Minibinder variants against a Rhodothermales peptidase C-terminal domain protein

The site posed a problem of mixed chemistry: strands whose backbone groups could take hydrogen-bond partners, with aliphatic, aromatic and charged side chains close together on and around them. It belonged to a peptidase C-terminal archaeal/bacterial domain-containing protein from Rhodothermales, and the binder was a 94-residue miniprotein. Every structure and outcome here was predicted by computation, with no measured affinity behind it.

Target sequence: MRFATLLALSVVFSVAASAQPRTSAAPQHTLSIADAAVSTSLRAGGSDRNAVPGSGCSGYIDNAQPSAKLTVEGDGPLAIYAVSGSDTTLLVSDPAGRWHCSDDANGSNPAVTFARAAPGTYVVWVGTFSPDQAPATLSAVRGQPAW

Starting binder: MKEYEILIYLYDENEELLEVKEIEDIESFKELFKEILENSKEIIKKNGFKSGYTLEVVVLNLKTGIKAIDDLKEEDYENLEKVLKDLAENAAKQ

Structure prediction before any mutation:
């Protein structure tokens, strides 16, 4: 009984772990923001349909490759947002490991804003609504999105 | 028509999500926050976690899709209406 329980737990965790976005994986881009806004062009999407519990939406991403890792220097307001001609999603893991997801409502582009962002590494995926890829621009700014 | 969705996330000291609640108005938010402040030890005990928790408010604008997030401190209780108003304004910007 105890031996079989340990085996079942190991198998379950292995399968679940392989299905989640990997915040430790190397990103497409490494970005840093102090005061000035930063942005990069990138490839949104992937083949992994991801719905991180508690994040609030889902999208197709590459679990094994974040779109960006953003080093945030200092406390303060922060907005992370994506612009694309395609329907996209934005999945963010903050320095505490909390997940936030935004999709494009009514054709608007996704954004996640923090009134009091902690300094540290934010891991970002720009996803798509179908298992394909699309060009996007990812930006971070102090304050609100500069659409 | 509903224009905003307001969610409260409760995390333990290990940043594990314990509970998500949707609130309908500012008075429900005040009552929930007050309940957490007054009963935090009992809530932690009932969930079997160590002491400590984090309360996070998320405002989603249903027209823009923008999420505005703030991590609440005990001192914010006296200013919860302003906290929500500012978050709603940030989520509305295009």
């Amino acid at each position: 009984m105890r031996f079989a329980t340990l085996l079942a737990l190991s198998v379950v965790f292995s399968v679940a772990a392989s299905a989640q976005p990997r915040t430790s994986a190397a990103p497409q881009h490494t970005l840093s923001i102090a005061d000035a806004a930063v942005s990069t062009s990138l490839r949104a999407g992937g083949s992994d349909r991801n719905a991180v519990p508690g994040s609030g939406c889902s999208g197709y991403i590459d679990n094994a490759q974040p779109s960006a890792k953003l080093t945030v220097e200092g406390d303060g307001p922060l907005a992370i947002y994506a612009v694309s001609g395609s329907d996209t999603t934005l999945l963010v893991s903050d320095p505490a490991g909390r997940w936030h997801c935004s999709d494009d409502a009514n054709g608007s582009n996704p954004a996640v804003t923090f009134a009091r962002a902690a300094p540290g590494t934010y891991v970002v995926w720009v996803g798509t609504f179908s298992p394909d890829q699309a060009p996007a621009t990812l930006s971070a700014v102090r304050g609100q999105p500069a659409w | 028509m509903k224009e905003y969705e307001i969610l409260i996330y409760l995390y333990d000291e290990n940043e594990e999500l314990l509970e998500v609640k949707e609130i309908e108005d500012i008075e429900s938010f005040k009552e929930l926050f007050k309940e957490i402040l007054e009963n935090s030890k009992e809530i932690i005990k009932k969930n079997g976690f160590k002491s400590g928790y984090t309360l996070e408010v998320v405002v989603l604008n249903l027209k823009t899709g923008i999420k505005a997030i703030d991590d609440l401190k005990e001192e914010d209780y006296e200013n919860l209406e302003k906290v929500l108003k500012d978050l709603a304004e940030n989520a509305a910007k295009q």

In the starting model, the binder's fourth strand paired with the target backbone from A111 to A115. Nearby binder strands and loops reached target R98 and R116, and the second helix met target Q144 and W147. Each mutant was made from, and compared with, the baseline, meaning the best design up to that point.

1. K67P was predicted to be strongly deleterious. In the binder's fourth strand, K67 had paired its backbone with target A111 and T113, while also hydrogen-bonding to the backbones of target S55 and C101. The mutant could not be placed reliably on the target. Proline lacks an amide hydrogen and fits poorly within a strand, so it probably broke the pairing.

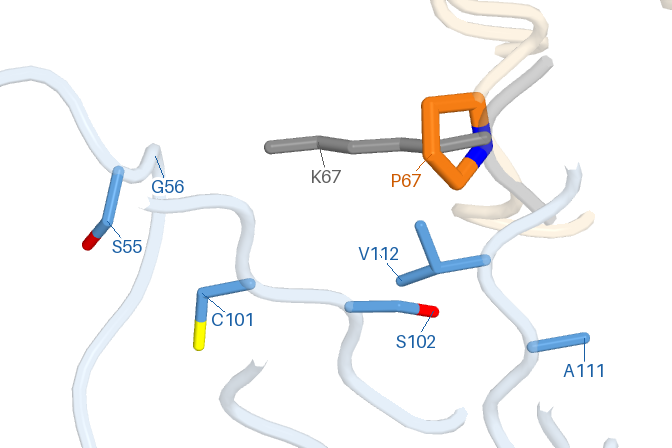
K67P overlaid on the baseline pose, with the old side chain in gray, the new one in orange, and target residues including S55, C101, A111 and V112 in blue. In every panel, a dashed line is a polar contact in that particular model; the discussion ignores those that don't recur across predictions.

2. G65K underperformed badly in silico. Binder G65, at the start of the fourth strand, had made a backbone hydrogen bond to target S102, and with lysine no dependable binding mode emerged. The position may have needed glycine's small size or its freedom of backbone conformation.

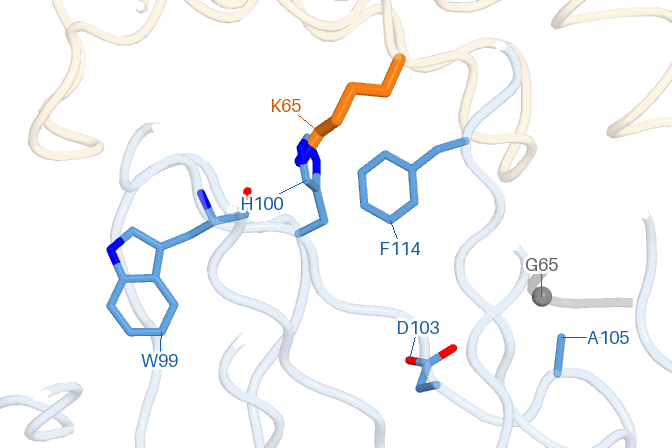
G65K superimposed on the baseline pose, with target W99, H100, D103, A105 and F114.

3. With Y11F, the modelled interaction became much weaker. Y11, in the binder's first strand, had rested against target R98. Phenylalanine kept the ring and removed only the hydroxyl, yet the arrangement of the complex became uncertain. The packing contact alone did not explain so large a loss.

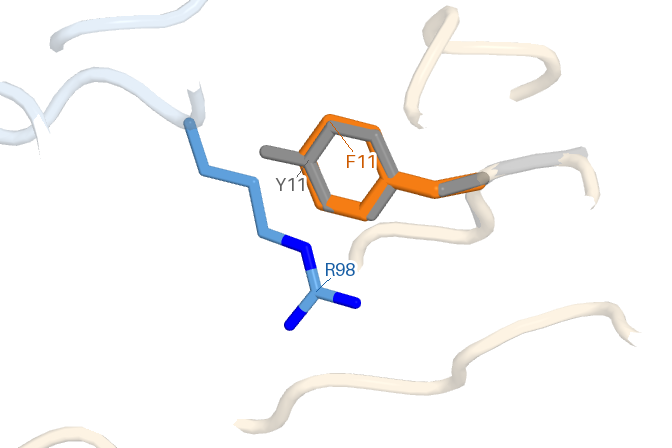
Y11F laid onto the baseline pose beside target R98.

4. I69Q was far inferior by the score. Binder I69 had lain against target H100 and F114, with its backbone joining the fourth strand to target T113 and A115. Glutamine could in principle have kept those backbone bonds, but the mutant had no convincing placement. A polar amide was probably a poor replacement for a branched hydrocarbon against these rings.

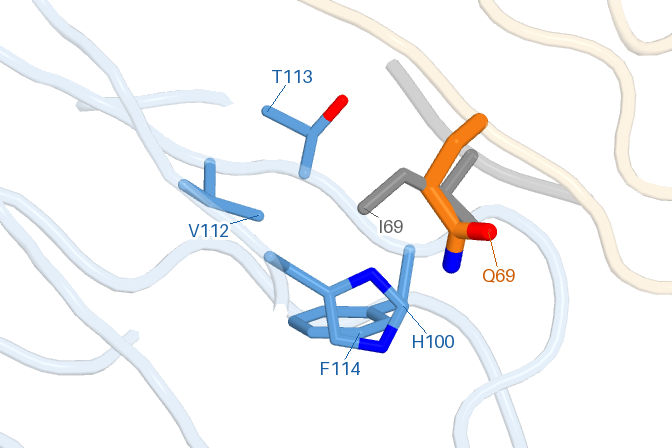
I69Q with target H100, V112, T113 and F114.

5. I69P was predicted to be very harmful. As with glutamine, the model failed to settle on a complex. Proline removed both the isoleucine side chain that had met target H100 and F114 and the amide hydrogen available for strand pairing. Together, the two mutants suggested that side-chain fit mattered here, with proline possibly adding a backbone penalty.

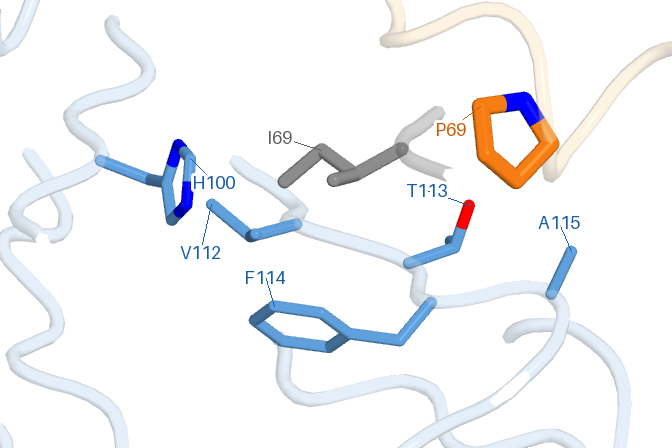
I69P overlaid on the baseline pose, with target H100 and V112 through A115.

6. K73E underperformed by a wide margin in silico. K73, in a binder loop, had been close to the similarly charged target R116, so a charge reversal might have looked favorable. The glutamate, however, formed no lasting contact with the target. The contacts left the loss unexplained, but showed that nearness to an arginine did not guarantee a salt bridge.

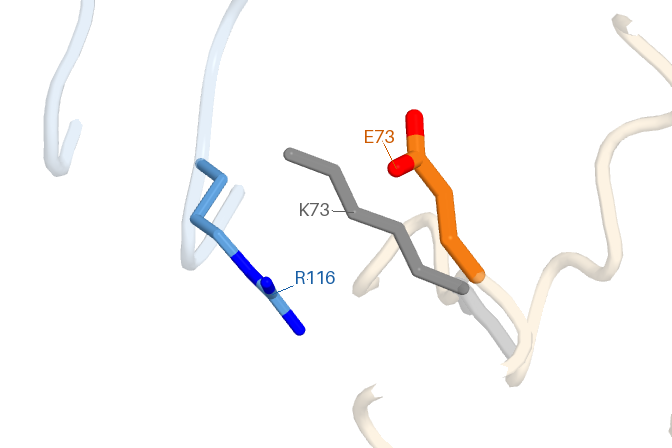
K73E shown with target R116.

7. E56D greatly weakened the modelled interaction. From the binder's third strand, E56 had formed a salt bridge with target R98 while lying near the acidic target D94. Aspartate preserved the charge but gave no trustworthy pose. Being one methylene shorter, it may have been unable to reach the arginine properly.

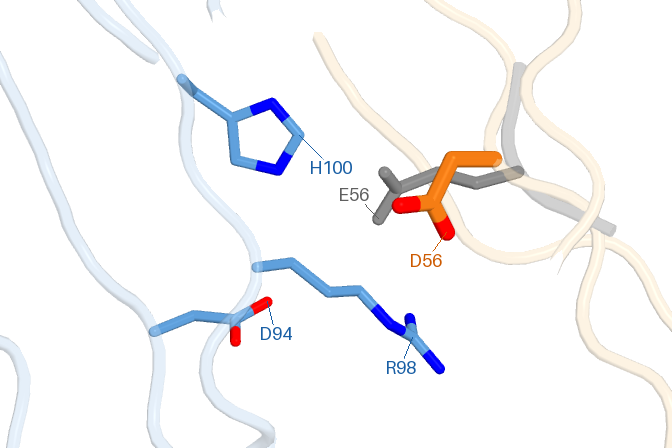
E56D superimposed on the baseline pose, with target D94, R98 and H100.

8. D71Q was predicted to be neutral. In the binder's fourth strand, D71 had formed a salt bridge with target R98, whereas glutamine hydrogen-bonded to target D94. Elsewhere, binder E56 lost its bridge to that arginine, binder K73 came near it, and binder E15 and N90 lost some contact with the target. The new hydrogen bond may have offset these costs. The starting design remained the baseline.

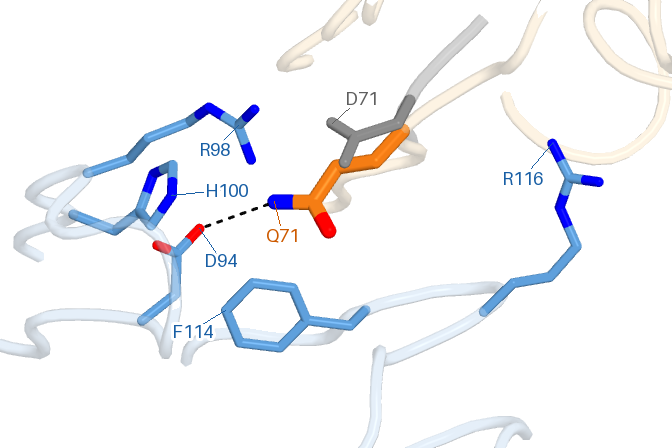
D71Q among target D94, R98, H100, F114 and R116.

9. K67M outperformed the baseline in silico. Methionine gave up the lysine's hydrogen bonds to the backbones of target S55 and C101, but preserved the strand pairing and extended the packing from target C101 to H100 and V112. An uncharged, flexible side chain apparently suited this partly nonpolar surface better. The gain came even though binder E15 lost touch with target A96, and binder N90 with target Q144. K67M was carried forward.

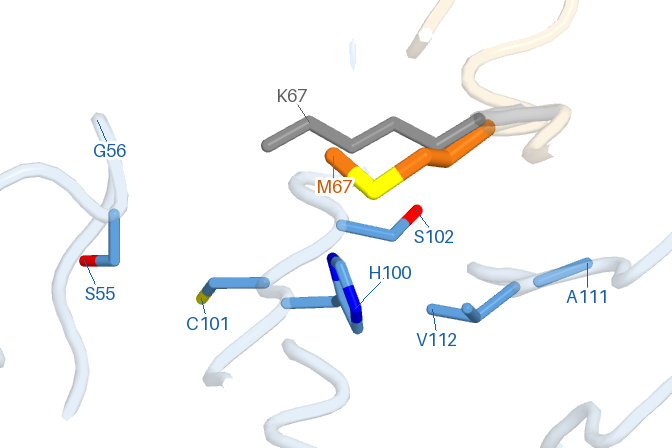
K67M with target residues including S55, H100, C101, A111 and V112.

10. N90F, added to K67M, was predicted to be beneficial. In this baseline, N90 in the binder's second helix had no persistent partner. Phenylalanine settled against target P77, T113, F114, A115 and Q144, probably covering surface that the smaller amide had left open. Binder D70 also gained packing against target R116 and binder Q94 a hydrogen bond to target T113, while binder M67 lost contact with target C101. K67M/N90F became the baseline.

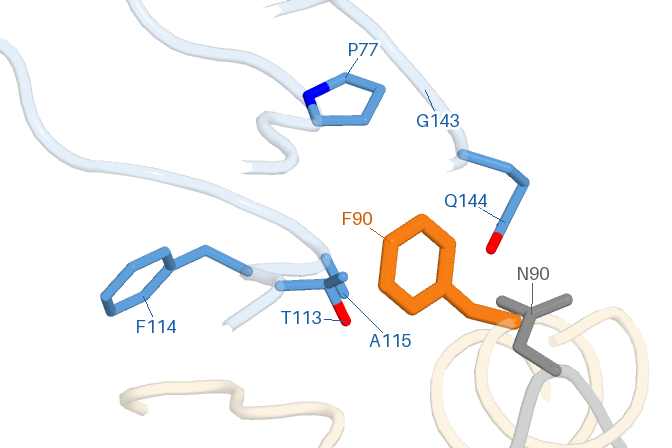
N90F with target P77, T113, F114, A115, G143 and Q144.

11. E15Y proved markedly inferior by the score. E15, in a binder loop, had formed a salt bridge with target R98, and tyrosine instead leaned against target A96 and R98. Binder T54 lost its hydrogen bond and packing with the same arginine, although binder E56 gained a hydrogen bond to target H100. Ring packing seemed a poor exchange for the polar contacts around the arginine.

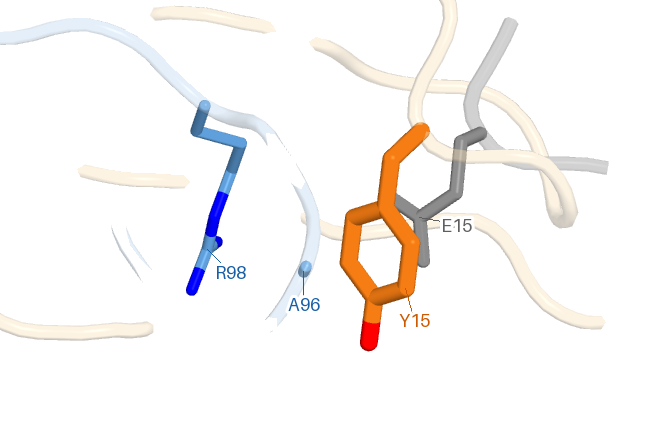
E15Y beside target A96 and R98.

12. E15Q was predicted to be harmless, leaving the ranking about level. Glutamine replaced the salt bridge to target R98 with a hydrogen bond, suggesting that a well-placed polar group could suffice without a charge. Binder T54 lost its contacts with the arginine here too, so their loss alone was unlikely to explain the tyrosine result. The baseline kept E15.

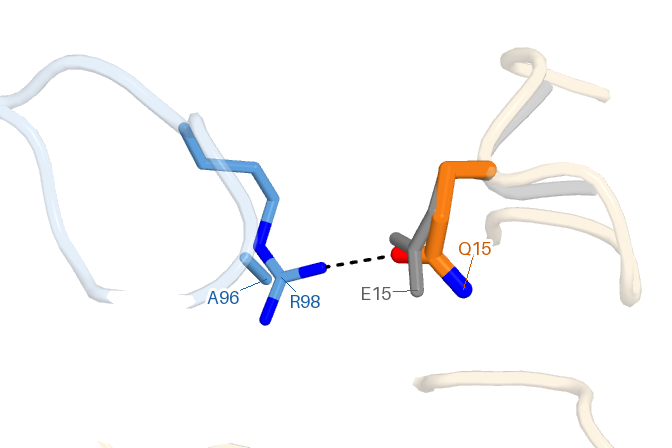
E15Q beside target A96 and R98.

13. F90V made the modelled interaction far weaker. Where phenylalanine had spread across the target patch that included P77 and F114, valine only grazed target T113, A115 and Q144. Hydrogen bonds to target T113 from binder Q94 and the binder M67 backbone also disappeared, although the backbone-to-backbone pairing survived. Hydrophobicity alone appeared insufficient without the ring's reach and area.

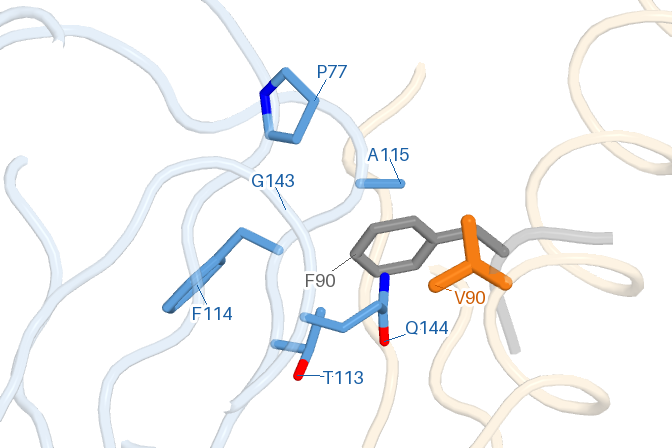
F90V with target P77, T113, F114, A115, G143 and Q144.

14. G65S was predicted to be highly deleterious. In this baseline, binder G65 only brushed target S102, D103 and N106. Serine made a backbone hydrogen bond to target S102, but the binder shifted and its F90 lost contact with target F114. Taken with G65K, this suggested that even a small side chain here disturbed the fit, at a cost that a local hydrogen bond could not repay.

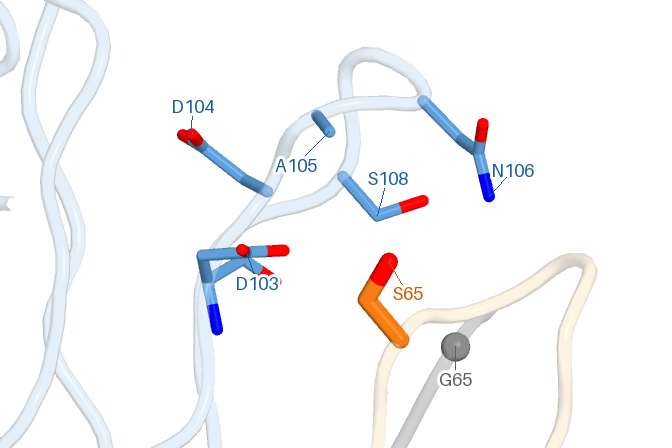
G65S with target D103, D104, A105, N106 and S108.

15. E15W underperformed severely in silico. Like tyrosine, tryptophan traded the salt bridge for packing against target A96 and R98, and binder T54 again parted from the arginine. Across the substitutions at binder position 15, the likeliest distinction was that glutamate and glutamine gave target R98 a direct polar partner, while the bulky aromatics did not.

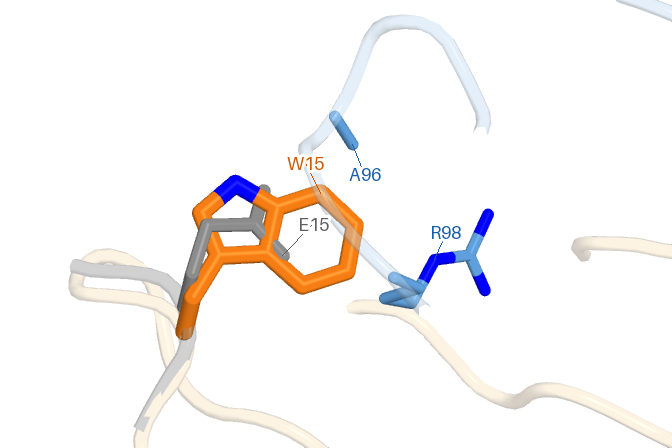
E15W beside target A96 and R98.

16. M67S was inferior by the score. Serine retained the backbone hydrogen bonds to target T113 but lost methionine's packing against target V112. Because the pairing survived, the decline pointed to a contribution from the long nonpolar side chain itself. Intact pairing might also explain why this setback was milder than the one with proline. M67 was retained.

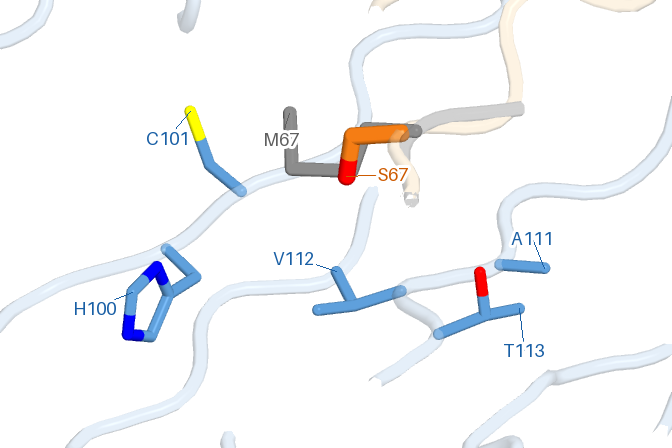
M67S with target H100, C101, A111, V112 and T113.

The best design overall was K67M/N90F, which far outperformed the starting binder in silico and had a confidently predicted interface.

Final binder: MKEYEILIYLYDENEELLEVKEIEDIESFKELFKEILENSKEIIKKNGFKSGYTLEVVVLNLKTGIMAIDDLKEEDYENLEKVLKDLAEFAAKQ

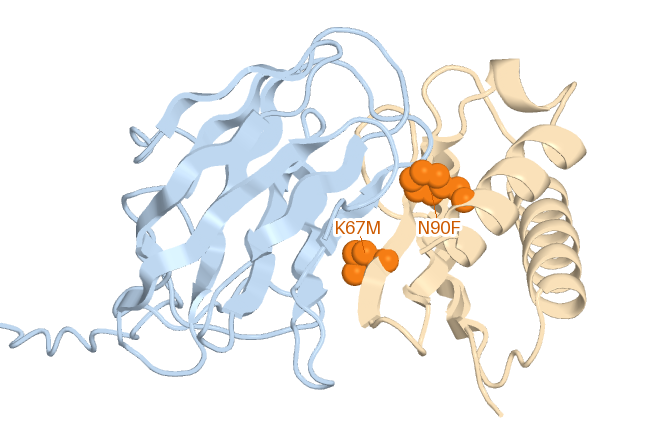
The whole final complex, with the target in pale blue, the binder in pale orange, and the side chains changed by K67M/N90F as orange spheres.

The predictions favored a binder whose fourth strand paired with target T113 and A115 through the backbones of positions 67 and 69, with nonpolar side chains alongside. Binder I66 met target A111 and W147, binder M67 met target V112, and binder I69 met target H100 and F114. They also favored glycine at binder position 65 and a large aromatic ring at position 90, reaching from the helix to the patch around target P77 and F114.

Around the target's arginines, the predictions favored polar partners of suitable length. Target R98 was best served by tyrosine at binder position 11, glutamate at 56, glutamate or glutamine at 15, and aspartate at 71, where glutamine did about as well by bonding to target D94. Binder D70 and D76 formed salt bridges with target R116, though neither was varied. In the binder, the predictions disfavored proline in the pairing strand, a side chain at 65, serine at 67, glutamine at 69, a small residue at 90 and aromatics at 15. Even the conservative Y11F and E56D, and the seemingly complementary K73E, were predicted to be very harmful.